# Minibinder variants against a peptidase M24 domain-containing protein from an Atribacteria bacterium

Target sequence: MVVTCAERYGLIVNLSRLVHFGEIAEELMDKLRAVAKVDASFITNTRPGKKVVDIFQEGIRTYGEVGYPGEWKLHHQGGATGYEARDYIATSKINEVVQPNQAFAWNPSIKGVKSEDTIIVNETENEIITDDPEWPKVEVEYNGEKISRPGILVEG

Starting binder: MFNLRELFKKLPPDVTRDSLVEYVEEIIEEQGFDLSESSYEVEIQKSGGSVLVMISLRLIPRRRR

Predicted structure:
């Protein structure tokens, strides 16, 4: 599925996954839900014609909304991916507009957790090409929509 | 990646960086990606008898004809 899609198109893909051994703390789950909401804001707003700087700034606002207003400064947040020559990292000064059929990988992080998949910006919707439907998910709400992001696989 | 979940079921019980790297490299190759061109990061956080592992992948497909 994901492998076949990336292989077919020759795309570079980025993803992150978390596995936990032992009893998982509620604080860790809170951080996961927070970073997942930031990621949901990036993915939802990554649509053709949108200015990447506006998407970036909305992600920064969302970090504050979830209780981590300065965390975005510790890492880059991702950007365009897929083909090295056209890749870029989103910044407060980026002068790019999302194009149809472009690939993006956002990777927001809050200390200890990260949410990262690769999406293709289709004409009508985004496709998460690194999704694994059997991976555990967390649900977050962004702008009235429920959005699933990868959760933590608990072992042991 | 449809086979990634199977890898994580087989993670070694003594979760070390070396053991995780071996698993990650094996999966990159088994899934049809170019290990020499791909990159990965493994981060292990231990706290109070629990362990959190984060695996980040940048996967580059093999060139095929």
């Amino acid at each position: 599925m994901v492998v076949t899609c990336a292989e077919r198109y020759g795309l570079i893909v980025n993803l992150s996954r978390l596995v936990h051994f032992g009893e998982i703390a509620e604080e860790l789950m809170d951080k996961l839900r927070a970073v997942a909401k930031v990621d949901a804001s990036f993915i939802t707003n990554t649509r053709p014609g949108k200015k990447v700087v506006d998407i970036f700034q909305e992600g920064i606002r969302t970090y504050g909304e979830v209780g981590y207003p300065g965390e975005w400064k510790l890492h880059h947040q991702g950007g365009a991916t897929g083909y090295e020559a056209r890749d870029y990292i989103a910044t407060s000064k980026i002068n790019e507009v999302v194009q149809p059929n472009q690939a993006f990988a956002w990777n927001p992080s809050i200390k200890g957790v990260k949410s990262e998949d690769t999406i293709i910006v289709n004409e009508t919707e985004n496709e998460i090409i690194t999704d694994d439907p059997e991976w555990p998910k967390v649900e977050v709400e962004y702008n009235g929509e429920k959005i699933s992001r990868p959760g933590i696989l608990v072992e042991g | 990646m449809f086979n990634l979940r199977e890898l994580f079921k087989k993670l070694p019980p003594d979760v070390t960086r070396d053991s995780l790297v071996e698993y990650v490299e094996e999966i990159i190759e088994e899934q049809g990606f170019d290990l020499s061109e791909s990159s990965y990061e493994v981060e292990i956080q231990k706290s109070g008898g629990s362990v959190l592992v984060m695996i980040s992948l940048r996967l580059i497909p093999r060139r095929r004809r």

All structures and outcomes described here were predicted by computation, and none was measured in an experiment.

## F8L/V53I/S56Y

In the binder's first helix, F8 rested on target R17, V19 and W135. In its second strand, V53 paired backbones with target V19, and S56 hydrogen-bonded to target S16 and K114. The variant scored far below the starting design, which remained the current lead.

L8 touched target W135 and L153 but left R17 and V19, I53 added contact with target F21, and Y56 traded the serine's partners for target N14 and E116. Shrinking the aromatic anchor and enlarging a small polar residue were both plausible costs.

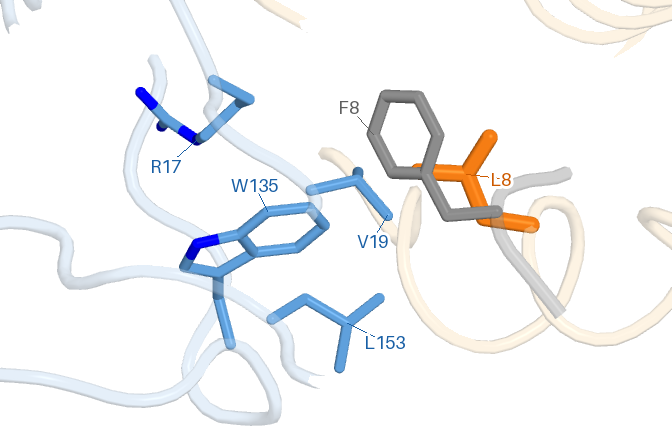
F8L with target R17, V19, W135 and L153, showing the old side chain in gray, the new one in orange and target residues in blue. Each close-up shows one of several predicted models, with close polar atoms joined by dashes; the text goes by what most predictions agree on, which may be fewer bonds.

## R5Y

Binder R5, in the first helix, lay against target E134. The mutation was predicted to be beneficial, and the variant became the current lead.

Y5 kept that contact, added target W135, P136 and L153, and made a backbone hydrogen bond to target D132. An aromatic ring probably suited this largely nonpolar patch better than a flexible, charged chain.

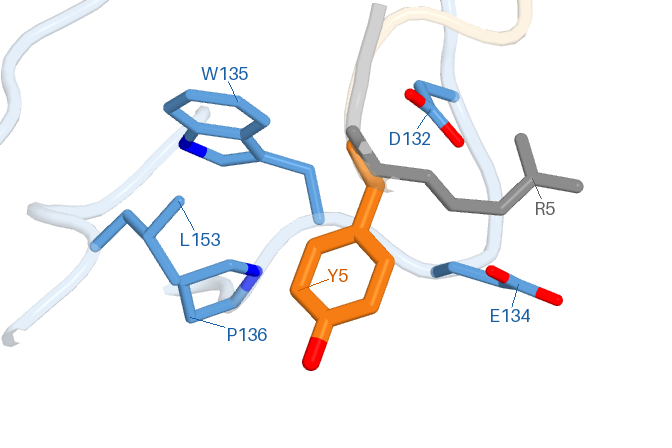
R5Y with target D132, E134, W135, P136 and L153.

## L11Y/V51L/M54N

Binder loop residue L11 grazed target V19 and F21. On the second strand, V51 paired with and leaned on target F21, while M54 covered target L18 and K114. This combination came out behind the current lead in the prediction.

The binder shifted, Y11 found no stable partner, and L51 paired with target V19 instead. N54 hydrogen-bonded to target S16 and K114 but left L18. Altered strand pairing and lost nonpolar contact may have outweighed the new bonds.

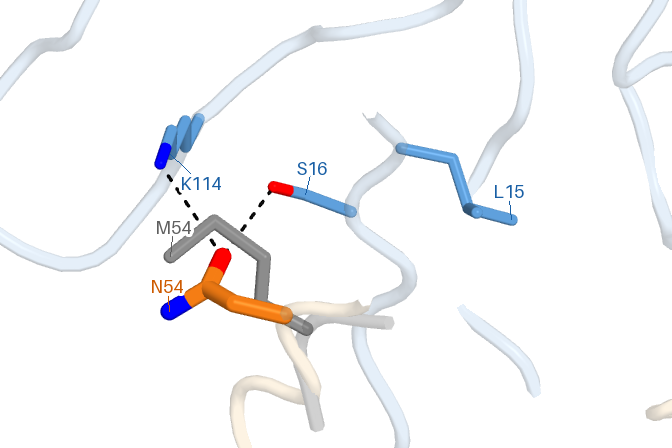
M54N with target L15, S16 and K114, the old binder superimposed on the new pose.

## Q31Y/S56N/L59V

Q31, in the binder's second helix, touched target V2. Binder S56 bonded to target S16 and K114, and L59, farther along the strand, paired with target V13 and contacted V13 and L15. Together the mutations were predicted to be deleterious.

Y31 moved to target T4, N56 lost the K114 bond, and the shorter V59 no longer reached L15. Either loss along the strand could have contributed.

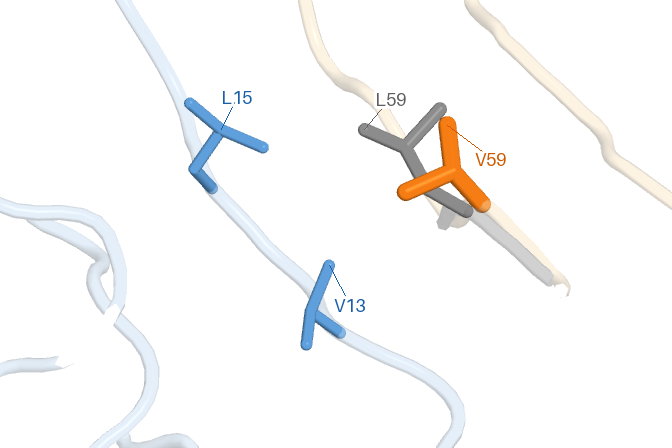
L59V with target V13 and L15.

## L4Y/Y5M/E6Y

In the binder's first helix, L4 and Y5 made backbone hydrogen bonds to target D132, Y5 covered the patch around target W135, and E6 sat near the like-charged target E134. The variant was predicted to be neutral and was not kept.

Y4 spread over target L15, R17, D132 and W135 and added hydrogen bonds, while M5 lost target P136 and Y6 had no lasting contact. Gains and losses may have canceled.

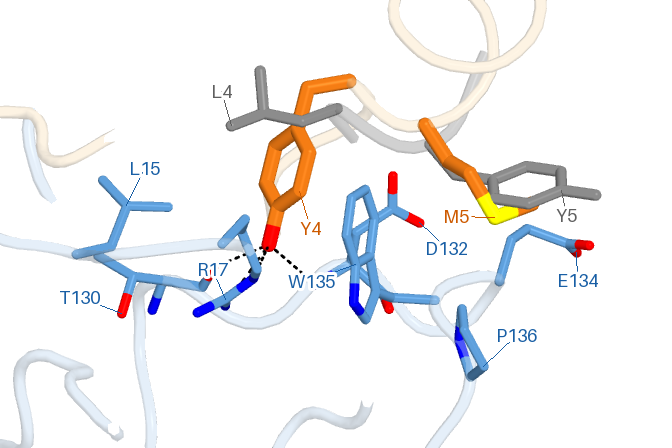
L4Y/Y5M with target L15, R17, T130, D132, E134, W135 and P136.

## I55V

Binder I55, midway along the second strand, paired backbones with target R17. The variant scored level with the current lead and was set aside.

V55 preserved the pairing. Both side chains are β-branched and favor strands, so the extra methyl group appeared dispensable.

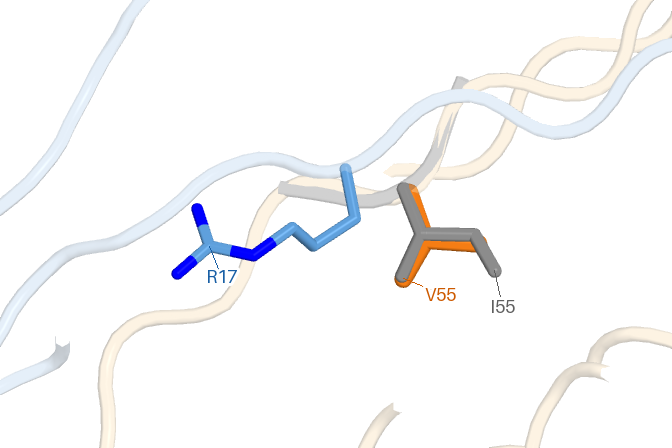
I55V with target R17.

## R63A

R63, in the binder's tail, had no persistent contact with the target. Its replacement was predicted to be neutral, leaving the current lead unchanged.

A63 was equally unengaged, suggesting that the arginine contributed little in this design.

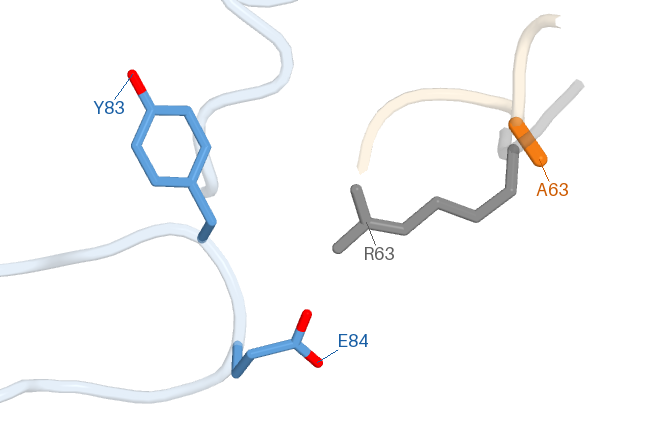
R63A with target Y83 and E84.

## F33Y/V51I/L57A

Binder loop residue F33 rested on target T4 and A6. Strand residues V51 and L57 met target F21 and L15, respectively, through both backbone and side chain. The variant scored below the current lead.

Y33 touched target A6 and V13, and I51 kept the valine's contacts. A57 retained its backbone pairing but lost side-chain contact with L15, a plausible cost that was not tested alone.

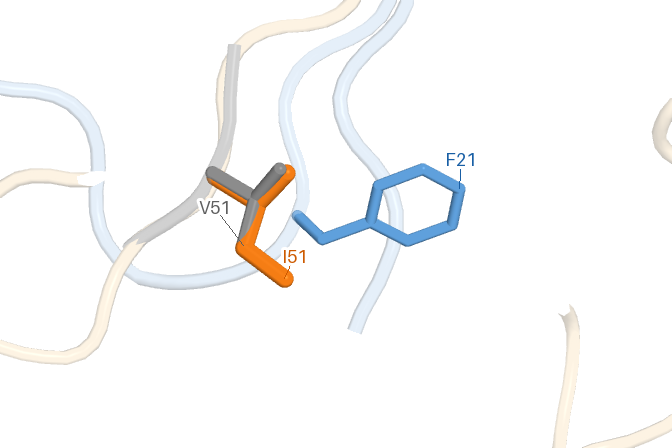
V51I with target F21.

## V53G

Binder V53 paired with target V19 through the backbone of the second strand. The prediction placed this mutation behind the current lead.

G53 kept the pairing, so lost target contacts did not explain the result. Glycine's flexibility may have destabilized the strand, or the valine may have supported the binder's own core.

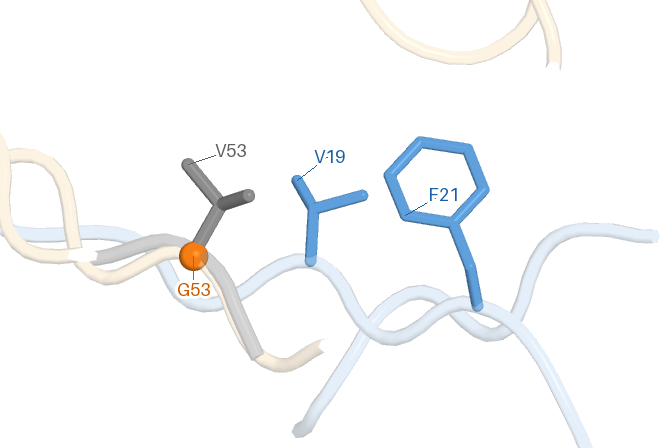
V53G with target V19 and F21.

## L11H

Binder L11, in the loop after the first helix, only brushed target V19 and F21. Histidine here was predicted to be deleterious.

H11 made no stable contact and the binder shifted, losing the pairing of binder V51 with target F21 and the contacts of binder F33 with target T4 and A6. The earlier L11Y variant had also shifted, suggesting that leucine helped hold the binder in position.

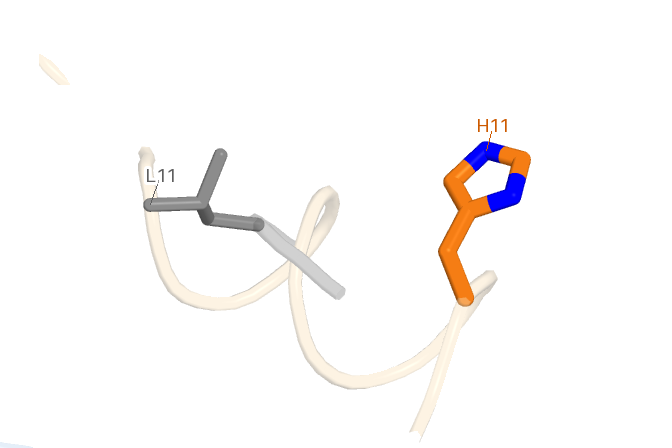
L11H, with the old binder superimposed on the new pose and no target residue near enough to draw.

## F2V/E6D/P12F

Near the binder's N-terminus, F2 touched target T4, L15 and T130. Helix residue E6 lay near target E134, and loop residue P12 skimmed target F21. The variant came out behind in the prediction.

F12 settled against F21, but V2 and D6 of the binder had no steady partners, and binder L4 lost its bond to target D132. A looser N-terminus or the loss of proline's rigidity may have been responsible.

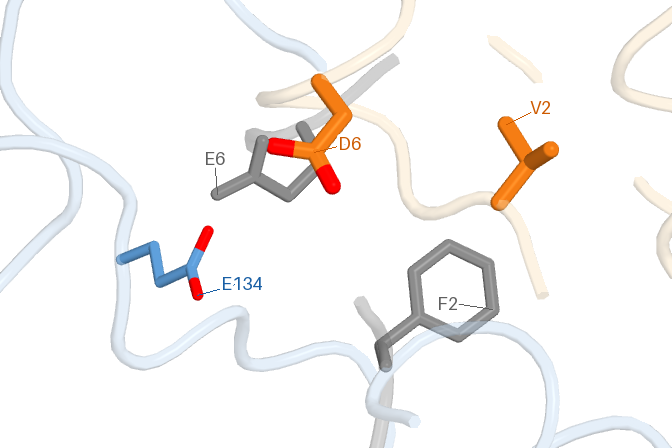
F2V/E6D with target E134, the old binder superimposed on the new pose.

## Q45R

Q45, on the binder's first strand, made marginal contact with target G112. The mutation was predicted to be neutral and was not carried forward.

R45 only grazed target K111 and G112, apparently too peripheral for the added charge to matter.

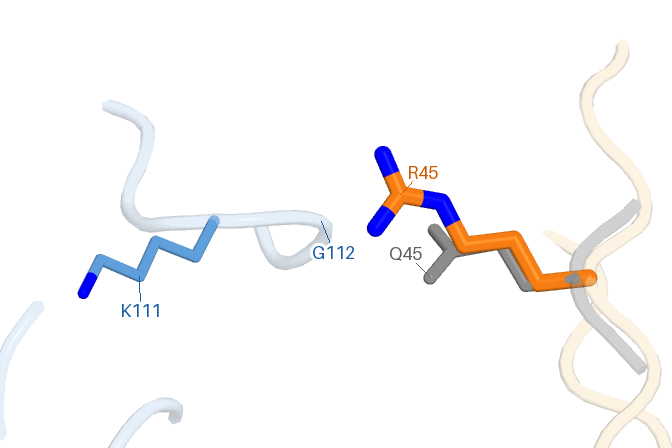
Q45R with target K111 and G112.

## M1S/Q31K/L57F

Binder M1 touched target P133, helix residue Q31 touched target V2, and strand residue L57 paired with and lay against target L15. These mutations together scored below the current lead.

S1 kept only faint contact and K31 had none that lasted. The binder shifted, with F57 pairing to target V13 and binder G49 replacing V51 opposite target F21. The bulkier ring may have encouraged this slip in strand register.

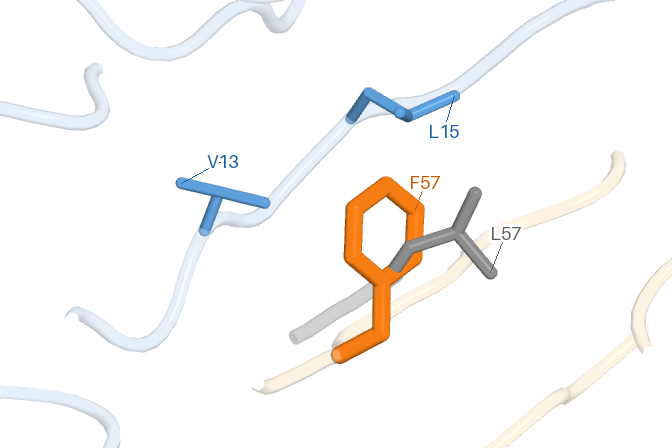
L57F with target V13 and L15, the old binder superimposed on the new pose.

## F33Q

F33, in the loop after the binder's second helix, covered target T4 and A6. Glutamine was predicted to be deleterious.

Q33 hydrogen-bonded to T4 but left A6. A polar bond apparently could not replace the ring's nonpolar contact with this target helix.

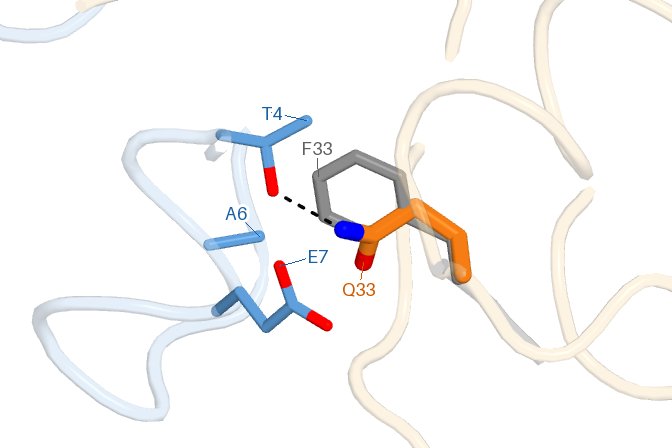
F33Q with target T4, A6 and E7.

## K9R

Binder K9, in the first helix, sat just within reach of target L153 and E155. The variant scored about the same as the current lead, which was retained.

R9 kept the charge and the same glancing contacts, which probably explained the lack of change.

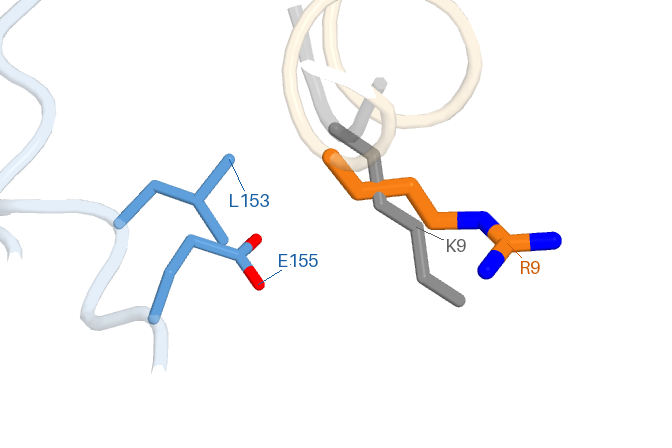
K9R with target L153 and E155.

## F2L/S50A/V51T

Binder F2 lay on target T4, L15 and T130. Early in the second strand, S50 brushed target H20, F21 and E23, and V51 paired with and leaned on F21. The variant came out ahead in the prediction and became the current lead.

Binder L2 contacted target V2 and L15, while A50 and T51 kept their predecessors' contacts. Leucine may have fitted the nonpolar surface better, and threonine preserved valine's branched shape, but no mutation could be credited individually.

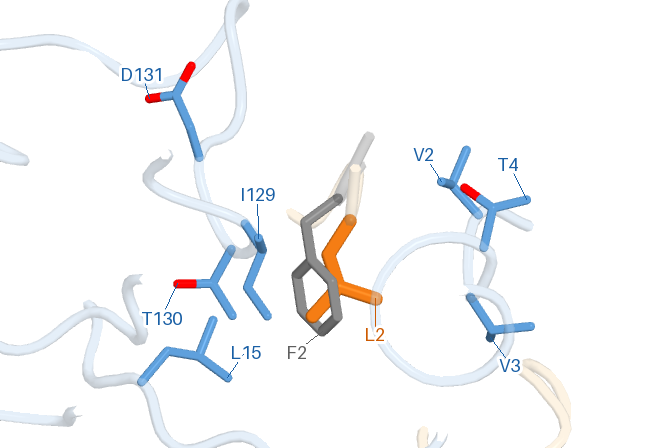
F2L with target V2, V3, T4, L15 and T130.

## N3G/E37R/I55V

Binder N3 grazed target D132 and E134, loop residue E37 had no stable partner, and strand residue I55 paired with target R17. The combination was predicted to be beneficial and took over as the current lead.

R37 formed a salt bridge with target E84, G3 lightly touched target M1 and D132, and V55 kept the pairing. Since I55V alone had been neutral earlier, the charge reversal was a plausible source of the gain, although it was not separated from N3G.

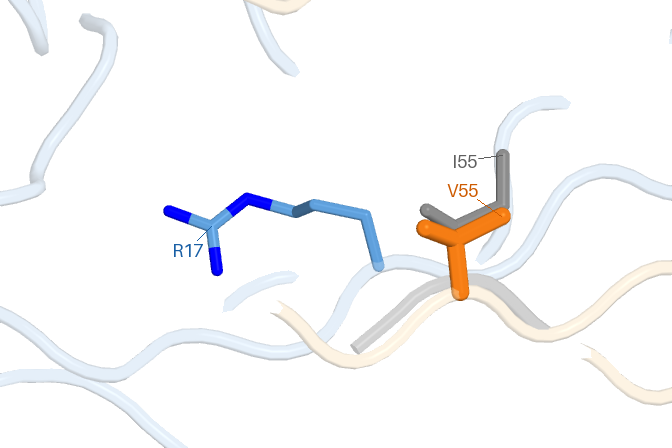
I55V with target R17.

## A50G/V55T/L57F

Along the binder's second strand, A50 skimmed target H20, F21 and E23, V55 paired with target R17, and L57 paired with and touched target L15. The variant scored far below the current lead.

The mutated positions kept their contacts, although binder T51 lost side-chain contact with target F21 and binder R58 left target N14. These changes did not readily explain so large a drop. Added flexibility, polarity and bulk may have strained the strand.

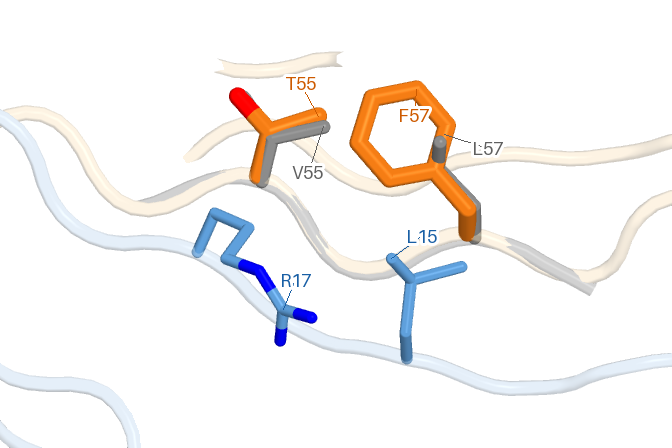
V55T/L57F with target L15 and R17.

## The overall best design

The best design carried F2L/N3G/R5Y/E37R/S50A/V51T/I55V. It scored far above the start, and its interface was predicted with confidence.

Final sequence: MLGLYELFKKLPPDVTRDSLVEYVEEIIEEQGFDLSRSSYEVEIQKSGGATLVMVSLRLIPRRRR

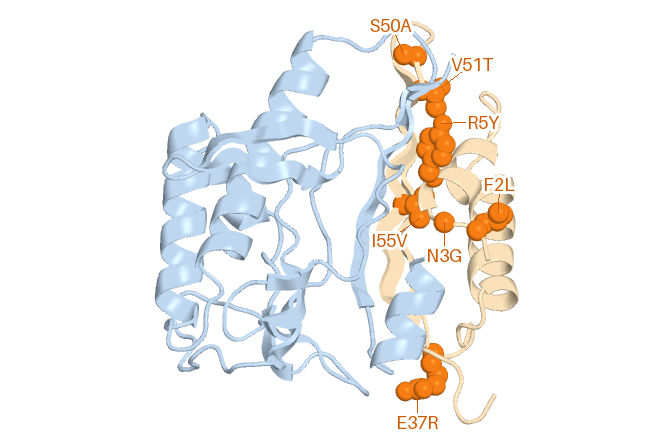
The final complex, with the target in pale blue, the binder in pale orange and side chains that differ from the start as orange spheres.

## What the predictions favor for this target

The predictions favor a binder strand, residues 51 to 59, paired with the target strand from F21 to V13. Small β-branched residues suited binder positions 51, 53 and 55, and leucines at 57 and 59 covered target L15 and V13. Nonpolar binder L52 and M54 met target L18, while the small, polar S56 bonded to target S16 and K114.

Beside the strand, they favor large nonpolar side chains at binder positions 4, 5 and 8 around target W135, with tyrosine at 5 the clearest single gain. Phenylalanine at 33 suited the target helix around A6, leucine at 11 appeared to steady the pose, and arginine at 37 may have helped by reaching target E84.

They disfavor glycine at binder position 53, histidine at 11 and glutamine at 33. Enlarging S56 or replacing L57 also accompanied poorer predictions, though only alongside other mutations. Single changes at peripheral positions 9, 45 and 63 made little difference.